# Designing a nanobody against a Halapricum acetyltransferase

The target is a GNAT family acetyltransferase from Halapricum: MTVREIRADDRDRLREIQQAVLSDPSPSVLAAALDGPLFGLVAEDSGAVVGYLLAVIGETRTYVPELAVAADTQRRGHGSALLAAAIDRLCERSVRTVRLTTRADDPAARAFYEQQGFESVERIPDHYDDADGVVYERRIDG

The starting nanobody, numbered sequentially along its chain: QVQLVESGGGLVQVGGSLRLSCVVSGSDFTLDSIGWYRQAPGKRREMVADIYAFNYALYAGSVKGRFTISRDNAKKTSYLQMNNVKPEDTGVYYCRLDSDEPYWGQGTQVTVSS

In silico complex, binder last:
């Protein structure tokens, strides 16, 4: 398993994963990572792209709009590897916090982020069509 | 030393529009992320919109499609464009600068009349 930066020729595979996995996919955000200026990482397993993470990197604060792993490879540590690689890249900068939003009614996703050192800091009413969003934050202290 | 000042509030009719401004001043820093919150009388302060680098924005479901957050880093100002306002949009609107610790403005009142 390896994690690398996103490349333009990942487009079709990443769109496939996005559409299959996320309940609220954003094709424009994925396109911004493929074509710039957003940051993206992909996870490869046995030569196949199996997941990705997108990030909006600011001077001190980063937002992760999407983190997705193909359904048949979930729970193999790819999500953790993507987050760890992202955090490592952010530690090399002056970034102090990372935020993301997940569905309030998705206990598996919430447990995953909490296990990765994120804490809930905000609730966004009706952020999704049929659910509230919960904003999670992790501080990067170096 | 960091100060946030909201302006542009007032009375607006249902279906109308209003533009709020938040000017940030203080020691040298770059506007990184800024948010807008609102509080109706007797209610908890709730998130309305947040904006990150490259104008990536988040919205509360109740305002998505009607409100637009933006920023002008050169003027250290964030704007909240409120279109097609509803009575439930009534409240005091605050901006928040999220850095090492949160900084809040004093608020600007928005009243939507039917």
């Amino acid at each position: 398993m390896t994690v690398r930066e996103i490349r333009a020729d990942d487009r079709d595979r990443l769109r496939e994963i996005q559409q299959a996995v996320l309940s609220d996919p954003s094709p424009s955000v994925l396109a911004a990572a493929l074509d710039g200026p957003l940051f993206g990482l992909v996870a490869e397993d046995s030569g196949a792209v199996v997941g990705y993470l997108l990030a909006v990197i600011g001077e001190t604060r980063t937002y992760v709009p999407e983190l997705a792993v193909a359904a048949d490879t979930q729970r193999r540590g790819h999500g953790s590897a993507l987050l760890a690689a992202a955090i490592d890249r952010l530690c090399e900068r002056s970034v102090r916090t990372v935020r993301l939003t997940t569905r309030a009614d998705d206990p598996a996703a919430r447990a995953f982020y909490e296990q990765q050192g994120f804490e809930s800091v905000e609730r966004i009413p009706d952020h999704y069509d049929d659910a509230d969003g919960v904003v999670y934050e992790r501080r990067i202290d170096g | 030393q960091v100060q946030l000042v909201e302006s542009g509030g007032g009375l607006v009719q249902v279906g109308g529009s209003l533009r709020l401004s938040c000017v940030v001043s203080g020691s040298d820093f770059t506007l990184d992320s800024i948010g807008w919150y609102r509080q109706a009388p007797g209610k908890r302060r709730e998130m309305v919109a947040d904006i990150y680098a490259f104008n990536y924005a988040l919205y509360a479901g109740s305002v998505k499609g009607r409100f637009t957050i933006s920023r002008d880093n050169a003027k250290k100002t964030s704007y909240l464009q409120m279109n097609n306002v509803k009575p439930e949009d009534t409240g005091v609107y605050y901006c928040r600068l999220d850095s090492d610790e949160p900084y809040w403005g004093q608020g600007t009142q928005v009243t939507v009349s039917s």

All structures and binding outcomes here are computed predictions, with no measurements behind them.

## 1. Leu58 to Glu

The binder's Leu58, in CDR2, rests against target Tyr63. If I introduce Leu58 to Glu, does predicted binding go down?

Yes, it drops sharply, and the starting design remains the baseline. The variant cannot be placed reliably on the target. A likely cause is the cost of burying a charge where a hydrophobic side chain meets an aromatic ring.

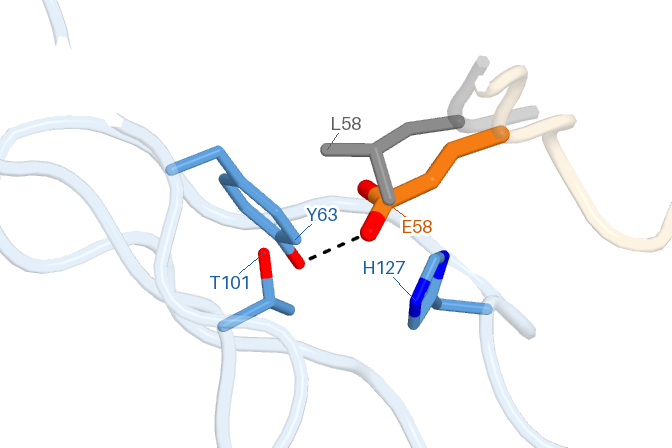
Leu58 to Glu, with the old side chain gray, the new one orange, and target Tyr63, Thr101 and His127 blue. In every panel, a dashed line is a polar contact in that particular model; only those that persist from model to model count as bonds in the text.

## 2. Asp32 to Ser

Asp32, in CDR1, hydrogen bonds to target Thr60 and to the backbone of target Glu59, Thr60 and Arg61. Is Asp32 to Ser beneficial, detrimental, or neutral?

Detrimental, the prediction says, so Asp stays. Ser32 only grazes target Glu59, although binder Ser99 gains a backbone hydrogen bond to target Thr60. Serine probably cannot replace a carboxylate that holds several points of this loop at once.

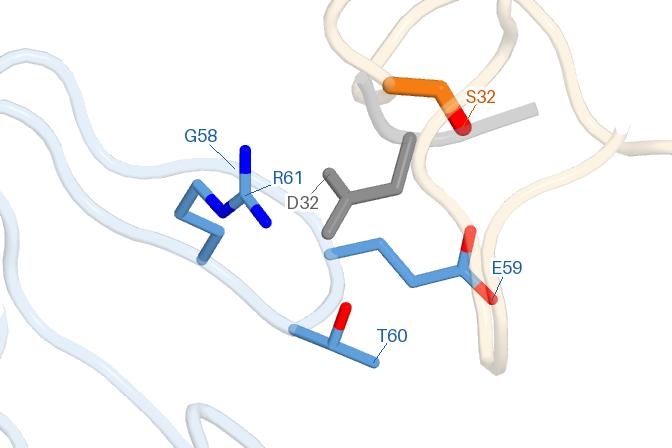
Asp32 to Ser beside target Gly58, Glu59, Thr60 and Arg61.

## 3. Tyr56 to Val

Tyr56, in CDR2, nestles among target Val29, Val56, Tyr63 and Pro65. Does Tyr56 to Val improve binding, or is it a liability?

It's a predicted liability and is dropped. Valine keeps the other partners but loses target Pro65, and binder Tyr37 and Met47 stop packing against target Glu122. The smaller side chain seems to fill this hydrophobic patch less well.

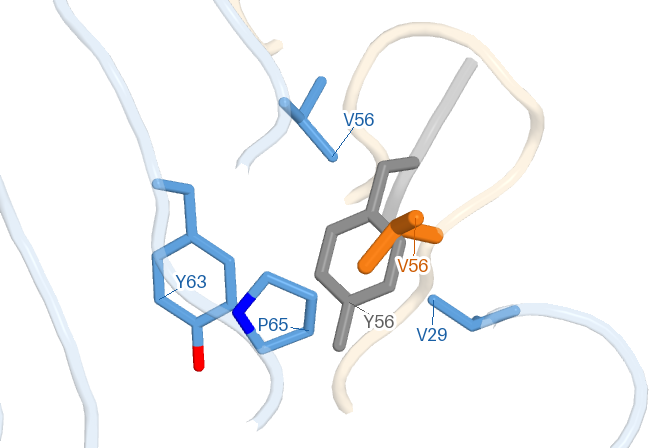
Tyr56 to Val among target Val29, Val56, Tyr63 and Pro65.

## 4. Ala53 to Trp

Ala53, in CDR2, lightly brushes target Val56, Ile57 and Gly58. Would Ala53 to Trp disrupt binding to the target?

Yes, modelled binding is badly disrupted, and Ala stays. No dependable bound structure emerges. Alanine already lies close to the target, so there is probably no room for an indole ring.

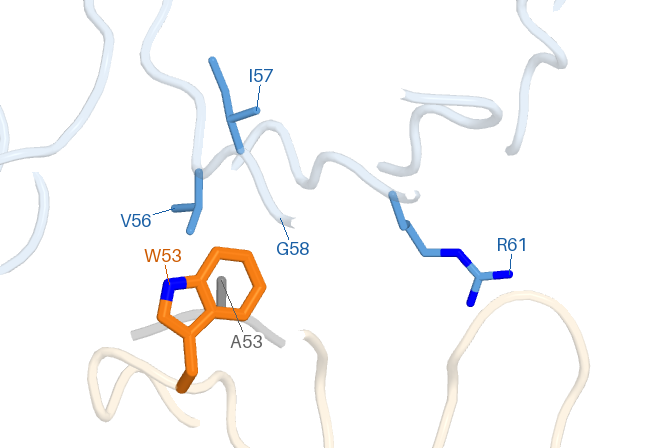
Ala53 to Trp near target Val56, Ile57, Gly58 and Arg61.

## 5. Asp50 to Arg

Asp50, in CDR2, forms a salt bridge with target Arg61. What is the expected binding outcome of Asp50 to Arg?

Probably improved binding, and this variant becomes the baseline. The local contacts don't explain it: the salt bridge disappears, and Arg50 sits near the similarly charged target Arg99.

Elsewhere, binder Asp98 loses its own salt bridge to target Arg61, while the backbones of binder Asp98 and Ser99 gain hydrogen bonds to that arginine. Binder Glu46 also meets target Pro125. The benefit may come from this wider rearrangement.

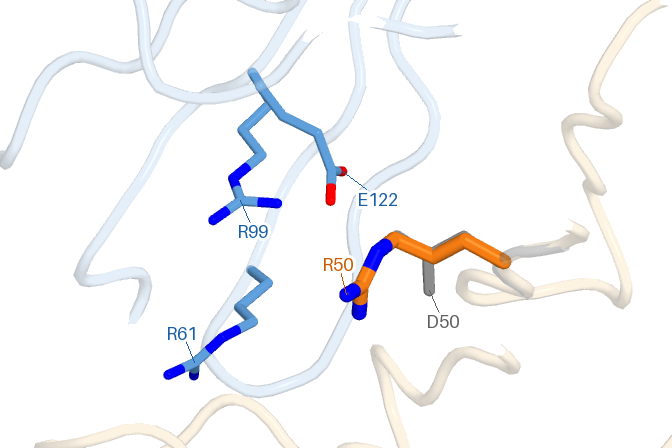
Asp50 to Arg with target Arg61, Arg99 and Glu122.

## 6. Pro102 to Tyr

Pro102, in CDR3, has no lasting contact with the target. If I introduce Pro102 to Tyr, does predicted binding go down?

No, it goes up, and Tyr102 joins Arg50 in the baseline. The tyrosine hydrogen bonds to target Arg99, and binder Arg96 gains a salt bridge with target Glu122. The new hydrogen bond may contribute, or removing a rigid proline may simply let CDR3 settle better.

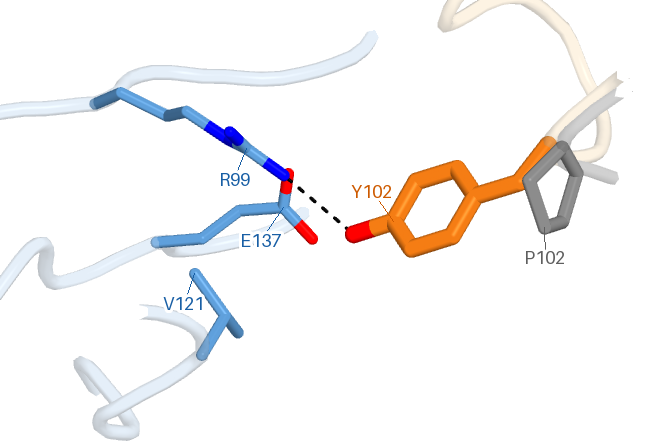
Pro102 to Tyr near target Arg99, Val121 and Glu137.

## 7. Arg50 to Glu and Tyr59 to Asn

In CDR2, Arg50 lies near target Arg99, and the backbone of Tyr59 hydrogen bonds to target His127. Which describes Arg50 to Glu with Tyr59 to Asn: beneficial, detrimental, or neutral?

Strongly detrimental in the prediction, and neither is kept. Glutamate might look like a natural partner for target Arg99, yet the variant finds no convincing way to sit on the target. Either substitution, or both, could be responsible.

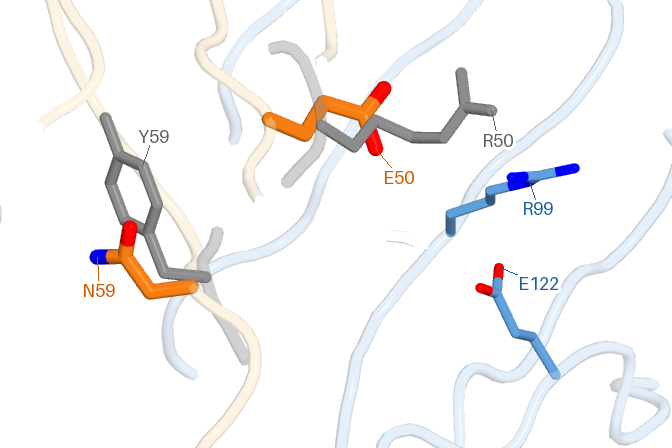
Arg50 to Glu and Tyr59 to Asn, with target Arg99 and Glu122.

## 8. Arg50 to Leu and Leu58 to Val

Binder Arg50 neighbors target Arg99, while binder Leu58 now touches target Tyr63, Ile124 and His127. Does Arg50 to Leu with Leu58 to Val improve binding, or is it a liability?

It's a large predicted liability, so the baseline stands. Leu50 finds no steady partner, and Val58 keeps target Tyr63 and His127 but loses Ile124. Both side chains are shorter and may leave the interface underfilled, though their effects cannot be separated.

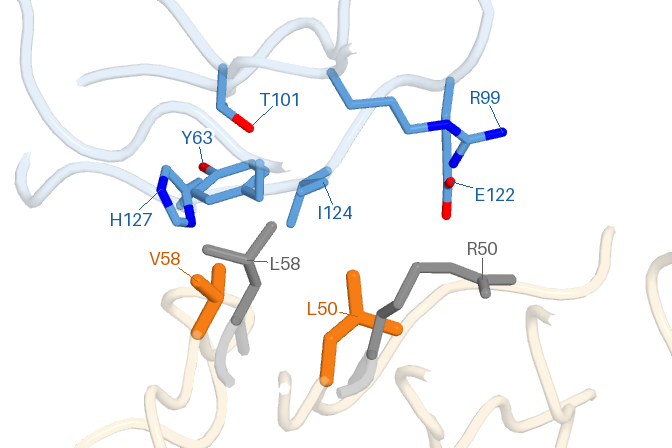
Arg50 to Leu and Leu58 to Val amid target Tyr63, Arg99, Ile124 and His127.

## 9. Tyr52 to Gly

Tyr52, in CDR2, leans on target Tyr63. Would Tyr52 to Gly disrupt binding to the target?

Yes, computed binding is severely disrupted, and the substitution is discarded. The complex is too uncertain to show new contacts. Glycine removes the side chain and makes the backbone more flexible, either of which could unsettle CDR2.

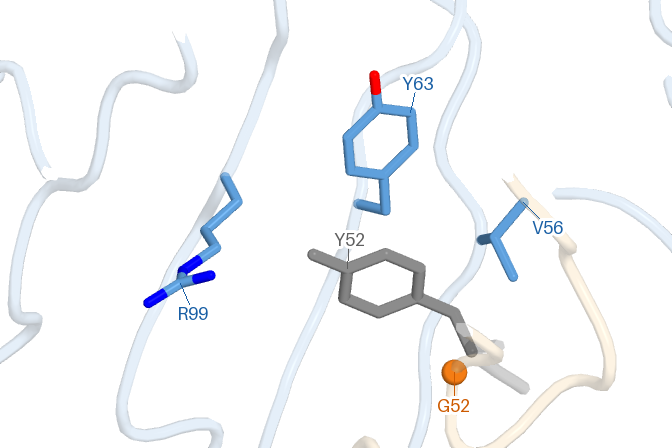
Tyr52 to Gly, laid onto the baseline's pose, with target Val56, Tyr63 and Arg99.

## 10. Asp32 to Leu and Asp100 to Trp

Binder Asp32 touches target Gly58 and hydrogen bonds to the backbone of target Glu59 and Thr60. Asp100, in CDR3, only skims target Arg61 and Arg96. What is the expected outcome of Asp32 to Leu with Asp100 to Trp?

Probably greatly diminished binding, and neither is carried forward. No trustworthy bound arrangement appears. Leucine cannot make aspartate's side-chain hydrogen bonds, and tryptophan may crowd CDR3, but this pair alone does not show which matters.

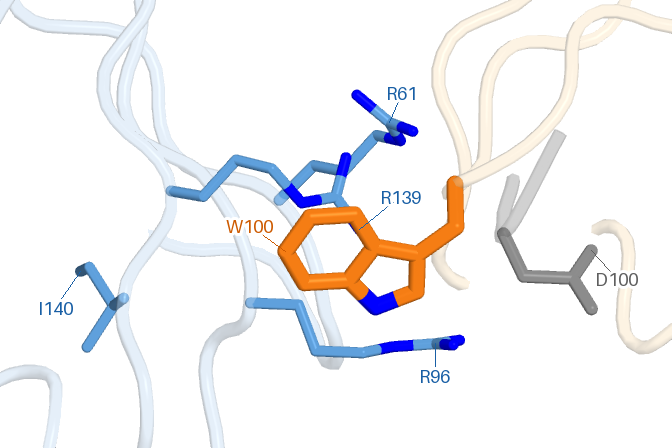
Asp100 to Trp, laid onto the baseline's pose, with target Arg61, Arg96, Arg139 and Ile140.

## 11. Tyr56 to Leu

Binder Tyr56 still sits among target Val29, Val56, Tyr63 and Pro65. If I introduce Tyr56 to Leu, does predicted binding go down?

Yes, it drops steeply, and Tyr stays. Leucine misses target Val56 while keeping the rest, and binder Asp32 loses contacts with target Gly58 and Glu59. Valine and leucine each leave part of the patch uncovered, suggesting that it takes a broad ring to span it.

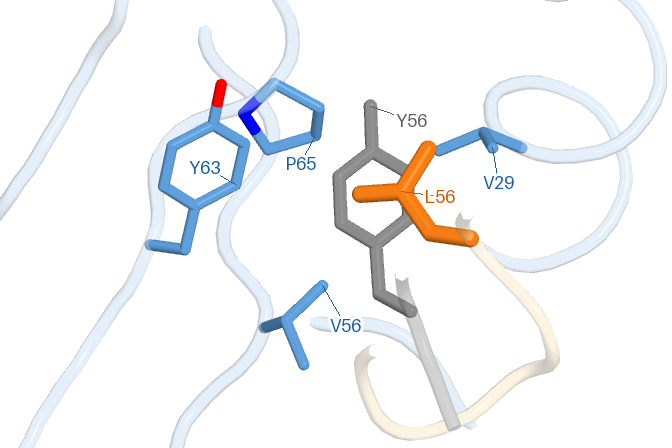
Tyr56 to Leu among target Val29, Val56, Tyr63 and Pro65.

## 12. Tyr52 to Glu and Tyr59 to Phe

Binder Tyr52 contacts target Tyr63, and binder Tyr59 bonds through its backbone to target His127. Is Tyr52 to Glu with Tyr59 to Phe beneficial, detrimental, or neutral?

Beneficial, by prediction, and both enter the baseline. Glu52 still lies against target Tyr63, and Phe59 keeps the backbone bond. Binder Ala53 now packs against target Val56 and Ile57, and binder Asp32 against target Glu59.

A slimmer residue at 52 may let CDR2 sit closer, and its negative charge may suit the nearby target arginines. Neither substitution is tested alone, however, so the credit belongs to the pair.

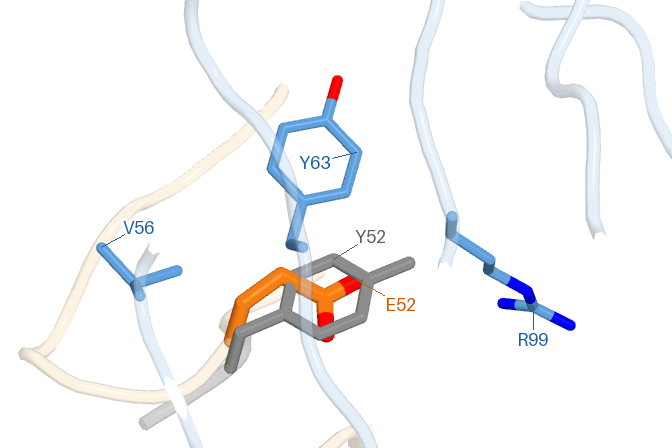
Tyr52 to Glu beside target Val56, Tyr63 and Arg99.

## 13. Tyr102 to Arg

Binder Tyr102 hydrogen bonds to target Arg99. Does Tyr102 to Arg improve binding, or is it a liability?

Neither; it's predicted to be about neutral, and the baseline keeps Tyr. Arg102 gives up the hydrogen bond and puts a positive charge near target Arg99, while binder Asp32 regains bonds to target Thr60 and the Arg61 backbone. These changes may cancel, or replacing proline may be what matters most at 102.

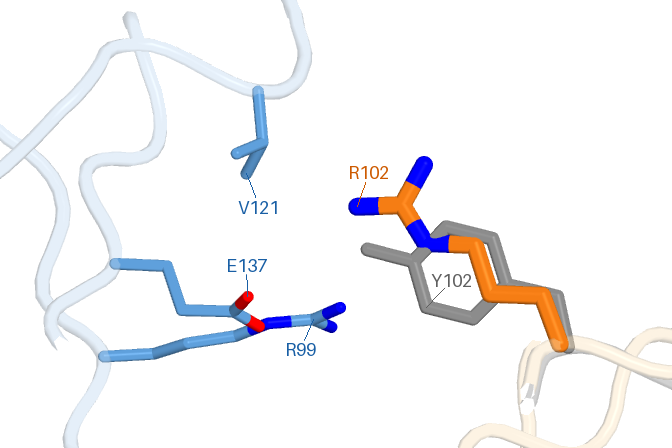
Tyr102 to Arg near target Arg99, Val121 and Glu137.

## 14. Leu58 to Tyr

In this baseline, binder Leu58 rests against target Tyr63 and His127. Would Leu58 to Tyr disrupt binding to the target?

Yes, modelled binding is heavily disrupted, so Leu stays. Tyr58 keeps both partners and adds target Ile124. In CDR1, however, Asp32 loses its hold on target Gly58 and Glu59, and binder Leu31 engages Glu59 instead. The larger ring may shift the whole nanobody, gaining a local contact at a distant cost.

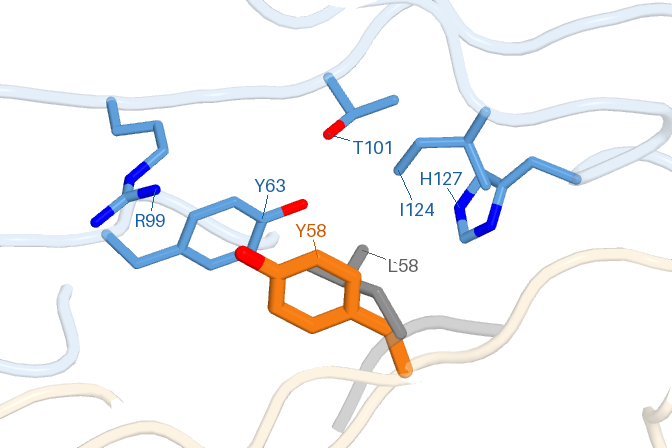
Leu58 to Tyr with target Tyr63, Arg99, Thr101, Ile124 and His127.

## 15. Asp32 to Leu

Binder Asp32 presses against target Gly58 and Glu59 and hydrogen bonds to the backbone of target Glu59 and Thr60, despite sharing Glu59's negative charge. What is the expected outcome of Asp32 to Leu alone?

Probably much weaker binding, and Asp is retained. Leu32 touches only target Glu59, and binder Ala53 loses its packing against target Val56 and Ile57. As with serine, the lost hydrogen bonds appear to outweigh any relief from charge repulsion.

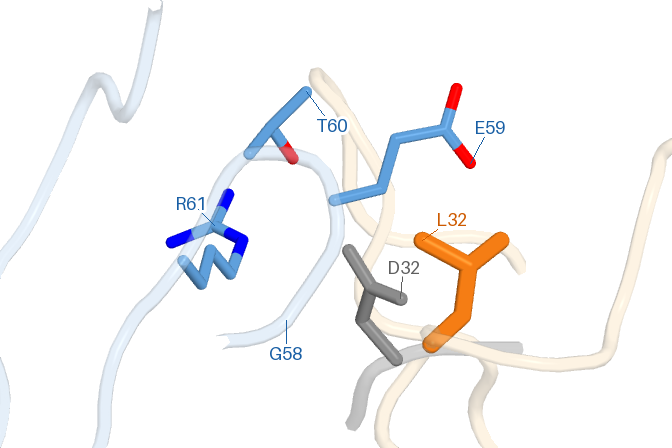
Asp32 to Leu beside target Gly58, Glu59, Thr60 and Arg61.

## 16. Glu52 to Phe

Binder Glu52 lies against target Tyr63. If I introduce Glu52 to Phe, does predicted binding go down?

Yes, it drops a long way, and Glu stays. Phe52 still meets target Tyr63, but binder Asp32 loses contacts with target Gly58 and Glu59. Since tyrosine is workable here and glycine is not, the position seems to favor a side chain that both packs and has a polar tip.

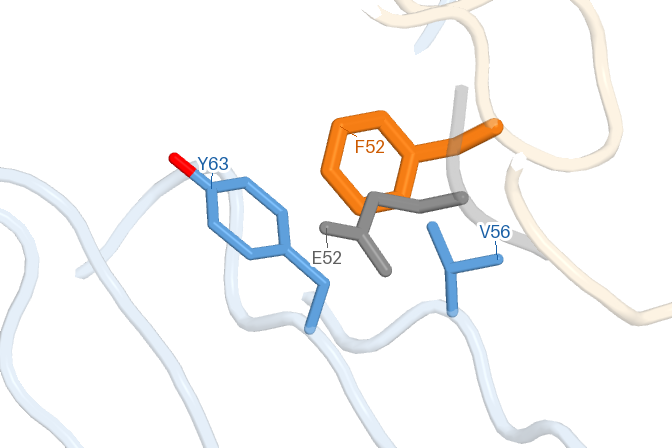
Glu52 to Phe beside target Val56 and Tyr63.

## What does this target want from a binder?

The best design is variant 12, which carries Asp50 to Arg, Tyr52 to Glu, Tyr59 to Phe and Pro102 to Tyr. Its predicted binding is far better than the starting design's, and its interface is modelled with confidence.

Its sequence: QVQLVESGGGLVQVGGSLRLSCVVSGSDFTLDSIGWYRQAPGKRREMVARIEAFNYALFAGSVKGRFTISRDNAKKTSYLQMNNVKPEDTGVYYCRLDSDEYYWGQGTQVTVSS

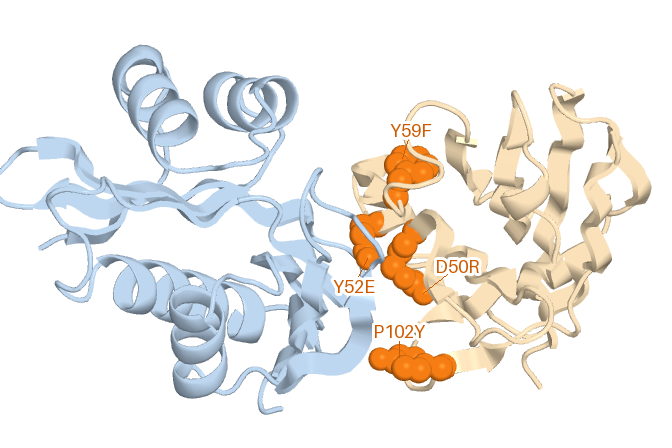
The whole final complex, with the target pale blue, the binder pale orange, and side chains that differ from the start as orange spheres.

The predictions favor an interface carried by CDR2 and anchored by CDR1. In CDR1, Asp32 supplies a carboxylate for the backbone of target Glu59 and Thr60. In CDR2, they favor tyrosine at 56 to span the hydrophobic patch, medium-sized leucine at 58, small alanine at 53, and a polar-tipped residue at 52, best seen as Glu alongside Phe59. Arg is preferred to Asp at 50 despite the nearby positive charge, and Tyr or Arg serves at 102 in place of proline.

Untested binder positions complete the modelled interface. Phe54 meets target Ala32, Leu38 and Val56, binder Tyr37 and Arg96 engage target Glu122, and binder Asp98 pairs with target Arg99. Framework residues Gly61 and Lys64 hydrogen bond to the target loop from Pro125 to His127.

The predictions argue against Ser or Leu at 32, Gly or Phe at 52, a bulky ring at 53, smaller aliphatic residues at 56, and Glu or Tyr at 58. They also caution against judging a substitution by its nearest charge or its own contacts, because several poorer variants keep their local packing while Asp32 loses its grip elsewhere.